Mutating a minibinder against a MoaD/ThiS family protein

The target is a MoaD/ThiS family protein from unclassified Elusimicrobiota.

Target sequence: MRRRIELYGRLRDAGQGAVLSVILPENATARQVLDAVGSALGPNASLLHGCVLADGENVLSAREQVPSKGRLAVLPPVCGG

Starting binder sequence: DEEREREILEDIRALLEFRERLREEGKGETADRLVKRYLRSLIRELKEQGPWSEEARRFFARAADDDFLRKLLQ

Computed backbone of the complex, before any changes:
Amino acid sequence: MRRRIELYGRLRDAGQGAVLSVILPENATARQVLDAVGSALGPNASLLHGCVLADGENVLSAREQVPSKGRLAVLPPVCGG
Amino acid sequence: DEEREREILEDIRALLEFRERLREEGKGETADRLVKRYLRSLIRELKEQGPWSEEARRFFARAADDDFLRKLLQ
Repeated sequence: MRRRIELYGRLRDAGQGAVLSVILPENATARQVLDAVGSALGPNASLLHGCVLADGENVLSAREQVPSKGRLAVLPPVCGG
Repeated sequence: DEEREREILEDIRALLEFRERLREEGKGETADRLVKRYLRSLIRELKEQGPWSEEARRFFARAADDDFLRKLLQ
């Protein structure tokens, strides 16, 4: 299943533009999405360290399944404070 | 630390861009909820980076005039 993943901030400078298309299993978790984005970014995969995935309603924990349709966005890392 | 300051400002810009995309879809309250905690944390860290560059000073001035960001400038 192909999904469009929105990239924000410095990830857009990695040469893939503001949107990246990745292939995911049907019941992909947020971790699997971030892993797929990292593979597509190649040597720039380190830019994903600490990044989180959001679906337009919630920031998803790594083990949560992503919705089968709709927005998926990678947001920069933040520390709790 | 000029490098860390730049990283923080880039992350703030990214979160504000994401917020704007959601607002364009009529999801303004959701957008604010999703980014508020992250923005507050980044702004706190930015305050700690002084002395500030012109870019950071411009950000603080602009944020003071913004209804959403002003409340995060504690």

All structures and binding outcomes described here come from computation, and none has been measured.

The first mutant is D11L/S41F. In the starting binder, D11 on helix 1 forms a salt bridge with target R10 and rests against target P76, while S41 on helix 2 grazes target C79. Predicted binding is weaker. The mutant cannot be placed reliably on the target, so its contacts are unknown. Either hydrophobic replacement could be responsible, and the starting design stays.

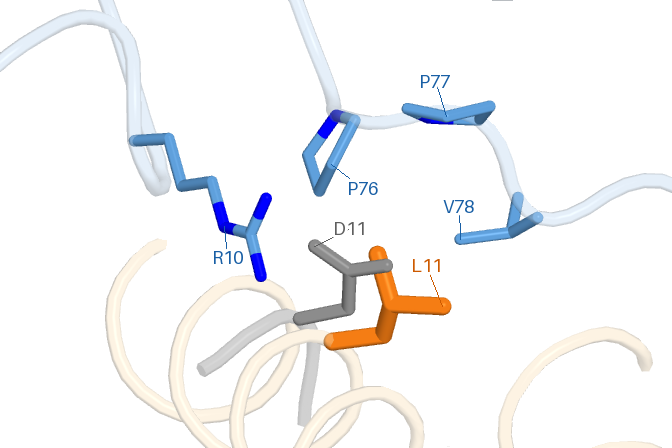
D11L beside target R10, P76, P77 and V78, with the old side chain in gray, the new one in orange and target residues in blue. Throughout, dashed lines are the polar contacts of just the one model drawn; some don't hold up in repeat predictions, and the text doesn't count them.

L15T/E17W changes two residues of helix 1. L15 lies against target L75 and P76, and E17 touches target Y8 and pairs with target R12. This mutant is predicted to bind far more weakly and is dropped. Its binding mode is uncertain. A small polar threonine may give up hydrophobic contact, and tryptophan cannot keep the salt bridge, but the two effects cannot be separated.

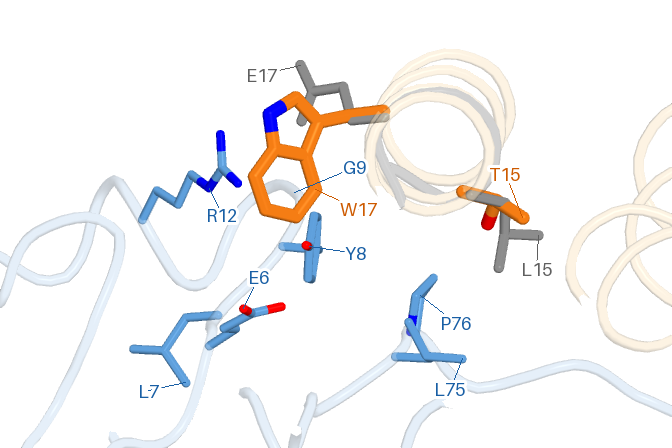
L15T/E17W laid onto the earlier design's pose, near target Y8, R12, L75 and P76.

L15W/R21K replaces the same leucine beside target L75 and P76, along with a helix 1 arginine that leans on target Y8. The modelled interface improves, and this becomes the best design so far. W15 keeps the leucine's contacts, reaches target V52 and V59, and hydrogen-bonds to the backbone of target P76. K21 only brushes target Y8 and R71. Elsewhere, binder F18 gains contact with target R71, and binder R33 forms a salt bridge with target E57. The indole plausibly fills this hydrophobic patch better while adding a polar anchor, though R21K may also contribute.

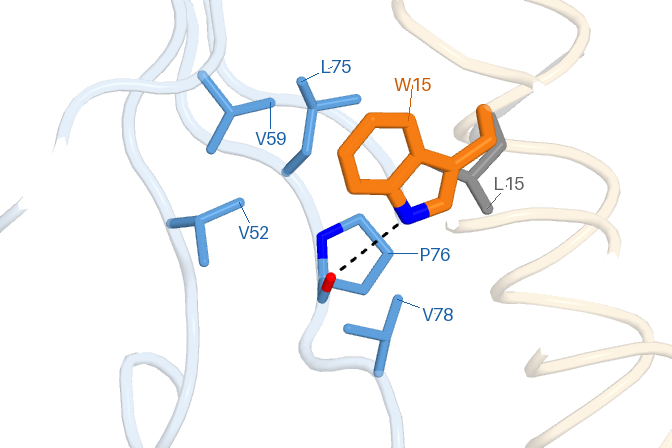
L15W among target V52, V59, L75, P76 and V78.

On helix 2, L34M/E45R alters a leucine that contacts target E57 and N58 and a glutamate that skims target C79. The pair is expected to enhance affinity and is carried forward. M34 has the same partners as the leucine, while R45 hydrogen-bonds to the backbone of target V78 and touches target G80. New hydrogen bonds also join binder K27 to the target G56 backbone and binder R33 to target N58. A long hydrogen-bond donor may suit the carbonyls of the target's tail, and flexible methionine may help its neighbours settle, but neither mutation is tested alone.

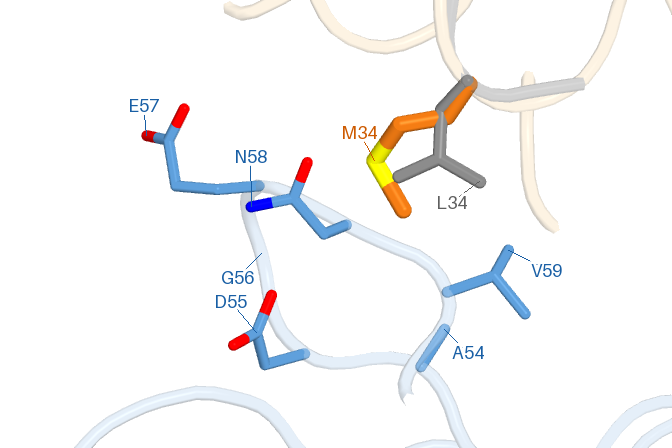
L34M beside the target segment from A54 to V59.

L22F/E25P changes two helix 1 residues that meet target R71, L22 through packing and E25 through a salt bridge. Predicted binding is much weaker than for the best design so far. F22 spreads across target E6, D55, G56, R71, L72 and A73, but P25 has no lasting partner. Binder F18 loses target R71, and binder K27 and R33 lose their hydrogen bonds to the target backbone. Binder K21 gains a backbone hydrogen bond with target R71 but approaches the like charge of target R12. Proline removes the salt bridge and may distort the helix, while the new ring may displace its neighbours.

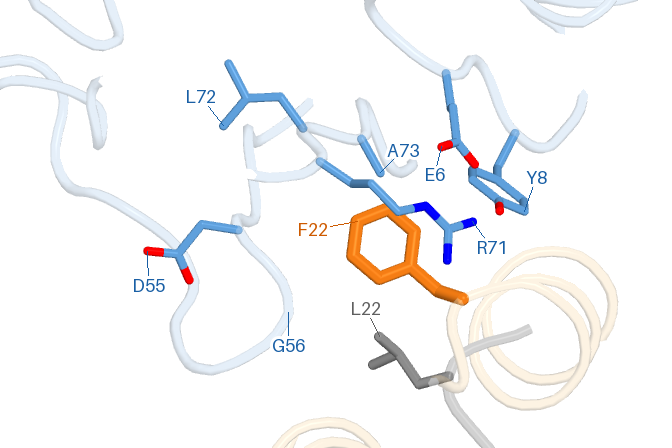
L22F with target E6, D55, G56, R71, L72 and A73.

S41V replaces a helix 2 serine that now lightly touches target V78. Predicted binding is essentially unchanged, so serine stays. Valine sits more fully against target V78, but this small hydrophobic contact seems to add little.

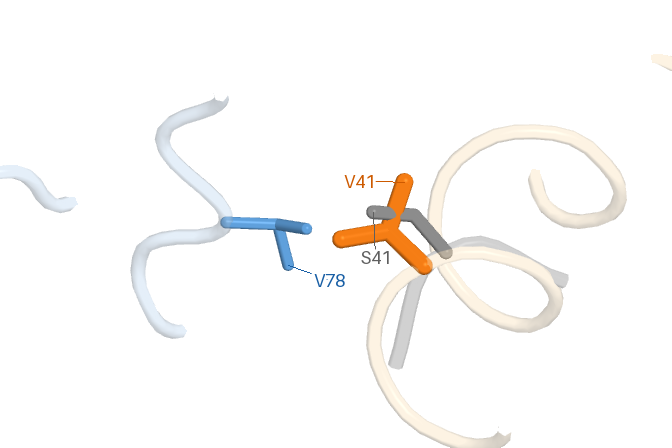
S41V next to target V78.

E17K reverses the charge of the binder residue that touches target Y8 and pairs with target R12. The mutant is about level by the score and is not kept. K17 lies along both target residues, with its positive charge near R12. The salt bridge appears dispensable, perhaps because packing by the lysine's long chain offsets its loss.

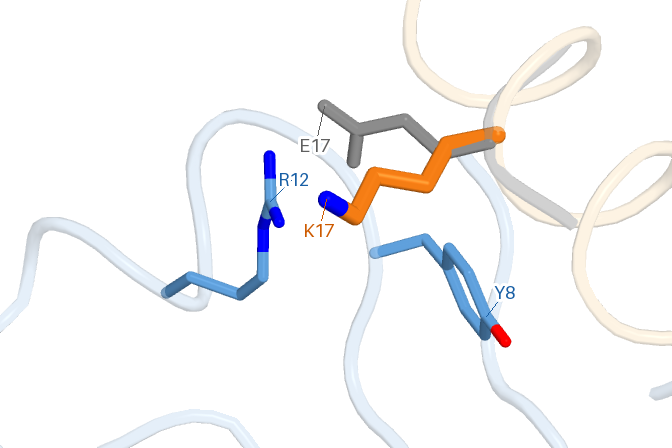
E17K beside target Y8 and R12.

A14W enlarges a helix 1 alanine that sits against target Y8 and P76. The modelled interface deteriorates sharply, and alanine is retained. No dependable arrangement of the complex emerges. The likely reason is that the helix passes close to the target here, leaving room for a methyl group but not an indole.

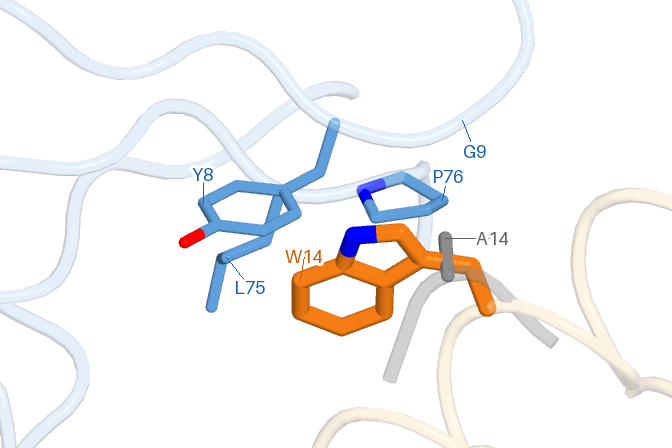
A14W with target Y8, G9, L75 and P76.

E25D shortens the binder's acidic partner for target R71. Predicted affinity holds about steady, and E25 stays. Aspartate makes the same salt bridge, which suggests that the flexible arginine can meet an acid of either length.

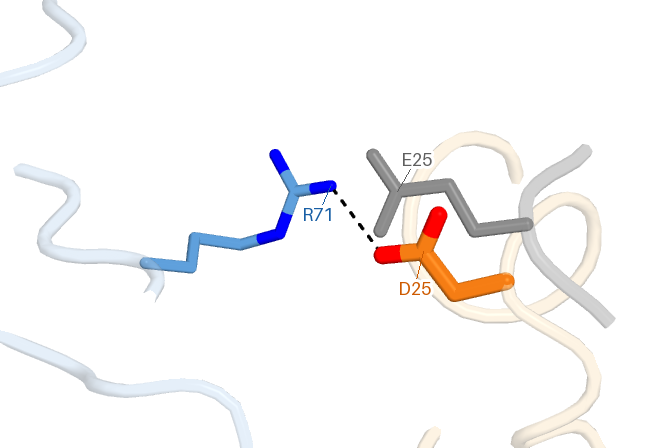
E25D opposite target R71.

D11N removes the charge from the binder residue that pairs with target R10 and touches target P76. The mutant is predicted to bind more tightly and becomes the best design so far. N11 keeps the P76 contact and trades the salt bridge for a hydrogen bond to the backbone of target P77. An amide can donate to a backbone carbonyl, as a carboxylate cannot, which probably explains the gain. The leucine tried earlier could make neither polar interaction.

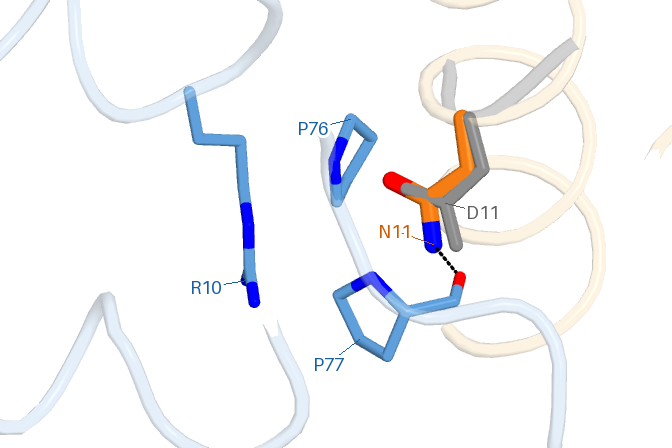
D11N near target R10, P76 and P77.

L22Y/K71R changes the leucine against target R71 and a lysine on binder helix 4 that has no stable target contact. The pair is expected to reduce affinity and is set aside. Y22 touches target G56 and hydrogen-bonds to the backbone of target D55, while the binder's new arginine finds no steady partner. As in the mutant containing F22, binder F18 loses target R71 and binder K27 loses its bond to target G56, hinting that a ring at 22 disturbs its neighbours.

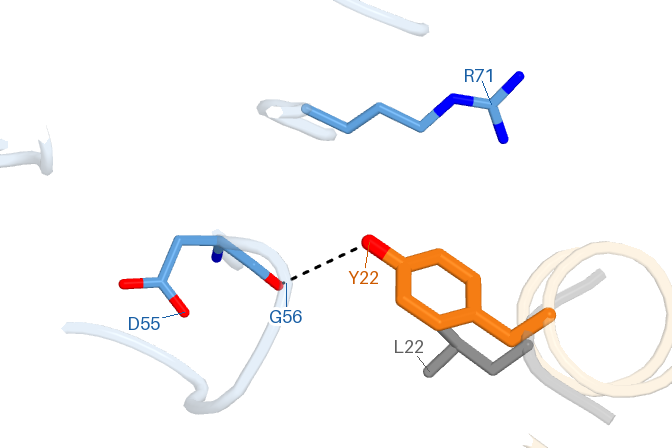
L22Y beside target D55, G56 and R71.

L22Y alone replaces the leucine touching target R71 and leaves helix 4 as it is. It is inferior by the score to the best design so far. Y22 rests on target G56, the same F18 and K27 contacts disappear, and binder R33 loses its hydrogen bond to target N58. Tyrosine is thus enough to cause a decline, probably by crowding the target loop.

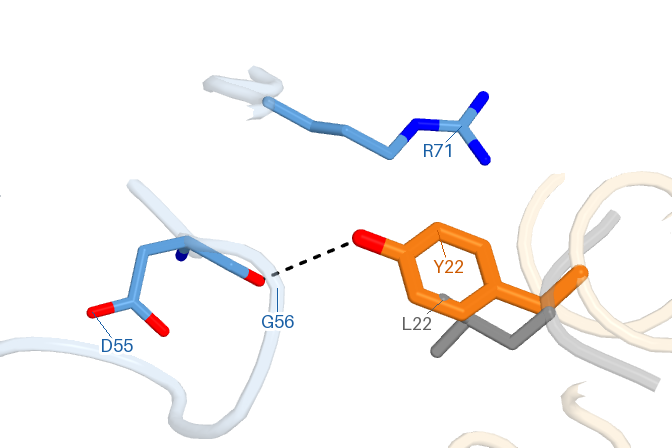
L22Y as a single mutation, with target D55, G56 and R71.

Y38Q/D67P alters a helix 2 tyrosine lying against target V59 and V78, and a binder loop aspartate with no persistent target contact. Predicted binding is about the same, and neither mutation is adopted. Q38 retains only the V78 contact, and P67 does not engage the target. The ring's contact with target V59 may matter little.

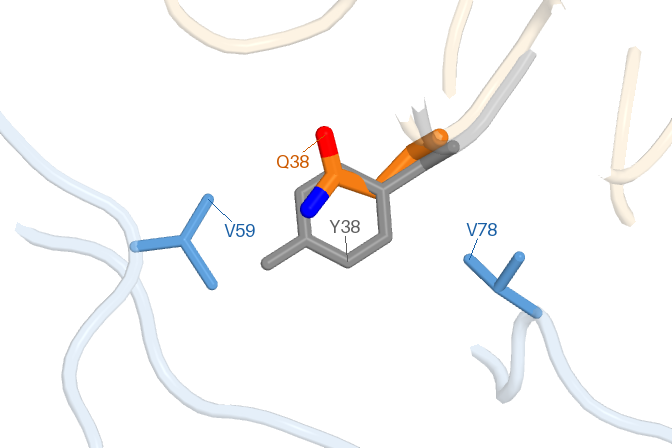
Y38Q near target V59 and V78.

L22Y/R23I changes the leucine beside target R71 and its helix 1 neighbour, which has no regular partner on the target. The mutant is predicted to bind more weakly and is discarded. Y22 contacts target G56 and R71 and hydrogen-bonds to the backbones of target D55 and G56. Binder K21 gains a salt bridge with target E6, while I23 stays unengaged. Yet the F18 and K27 contacts are lost again, and the added interactions apparently do not compensate.

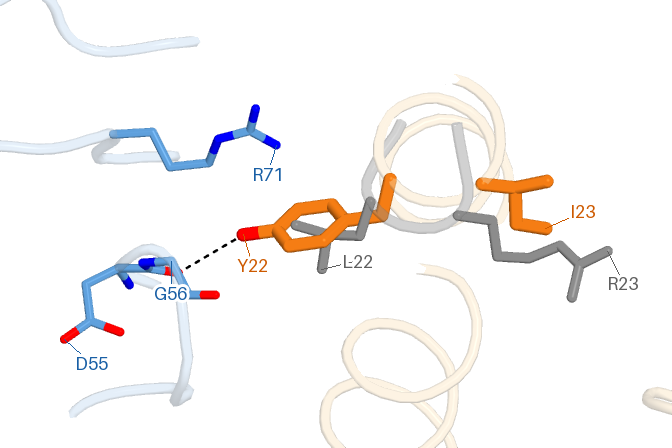
L22Y/R23I with target D55, G56 and R71.

Y38Q by itself removes the binder ring that meets target V59 and V78. Expected affinity hardly moves, so Y38 remains. Glutamine still reaches target V78, which may be all that this position needs to do.

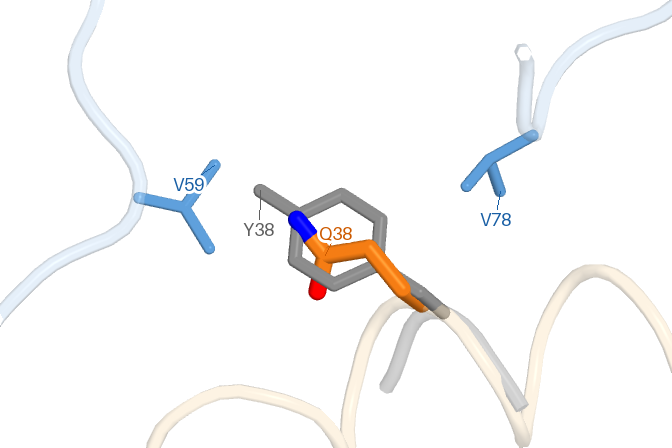
Y38Q as a single mutation, beside target V59 and V78.

L22Y/Y38Q replaces both the leucine at target R71 and the tyrosine at target V59 and V78. The modelled interface deteriorates, and the pair is not kept. Y22 touches target G56, as does binder M34, and Q38 touches target V78. Binder F18 and K27 again lose target R71 and G56, respectively. Given the two single mutants, L22Y is the likely cause.

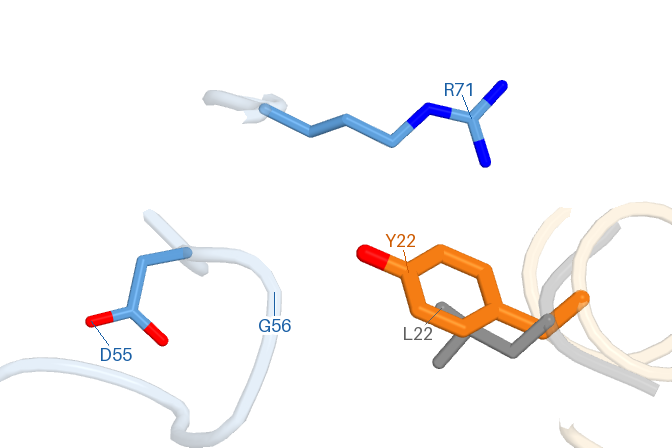
L22Y in the L22Y/Y38Q mutant, near target D55, G56 and R71.

The best design overall carries D11N/L15W/R21K/L34M/E45R. It is predicted to bind far more tightly than the starting design, and its interface is modelled with confidence.

Final binder sequence: DEEREREILENIRAWLEFREKLREEGKGETADRMVKRYLRSLIRRLKEQGPWSEEARRFFARAADDDFLRKLLQ

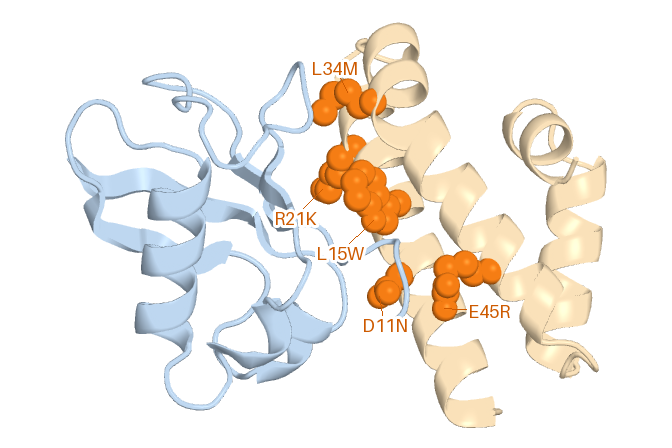
The final complex, with the target in pale blue, the binder in pale orange and the side chains that differ from the start as orange spheres.

The predictions favor a binder whose helix 1 presents a hydrophobic face: small A14 against target Y8 and P76, large W15 reaching target V52, V59, L75 and P76, and F18 over target Y8, A54, R71, A73 and L75. Around this core, they favor hydrogen-bond donors for the target's loop backbone, with N11 at target P77, K27 at target G56 and R33 at target E57. M34 and R45 are favored as a pair, and either acid at 25 can partner target R71. Binder positions 17, 38 and 41 tolerate lysine, glutamine and valine, respectively.

The predictions disfavor bulk at 14 and an aromatic ring in place of L22, where new contacts come at the cost of existing ones. Leucine at 11, threonine at 15, tryptophan at 17, proline at 25 and phenylalanine at 41 also call for caution, though each appears only in a double mutant.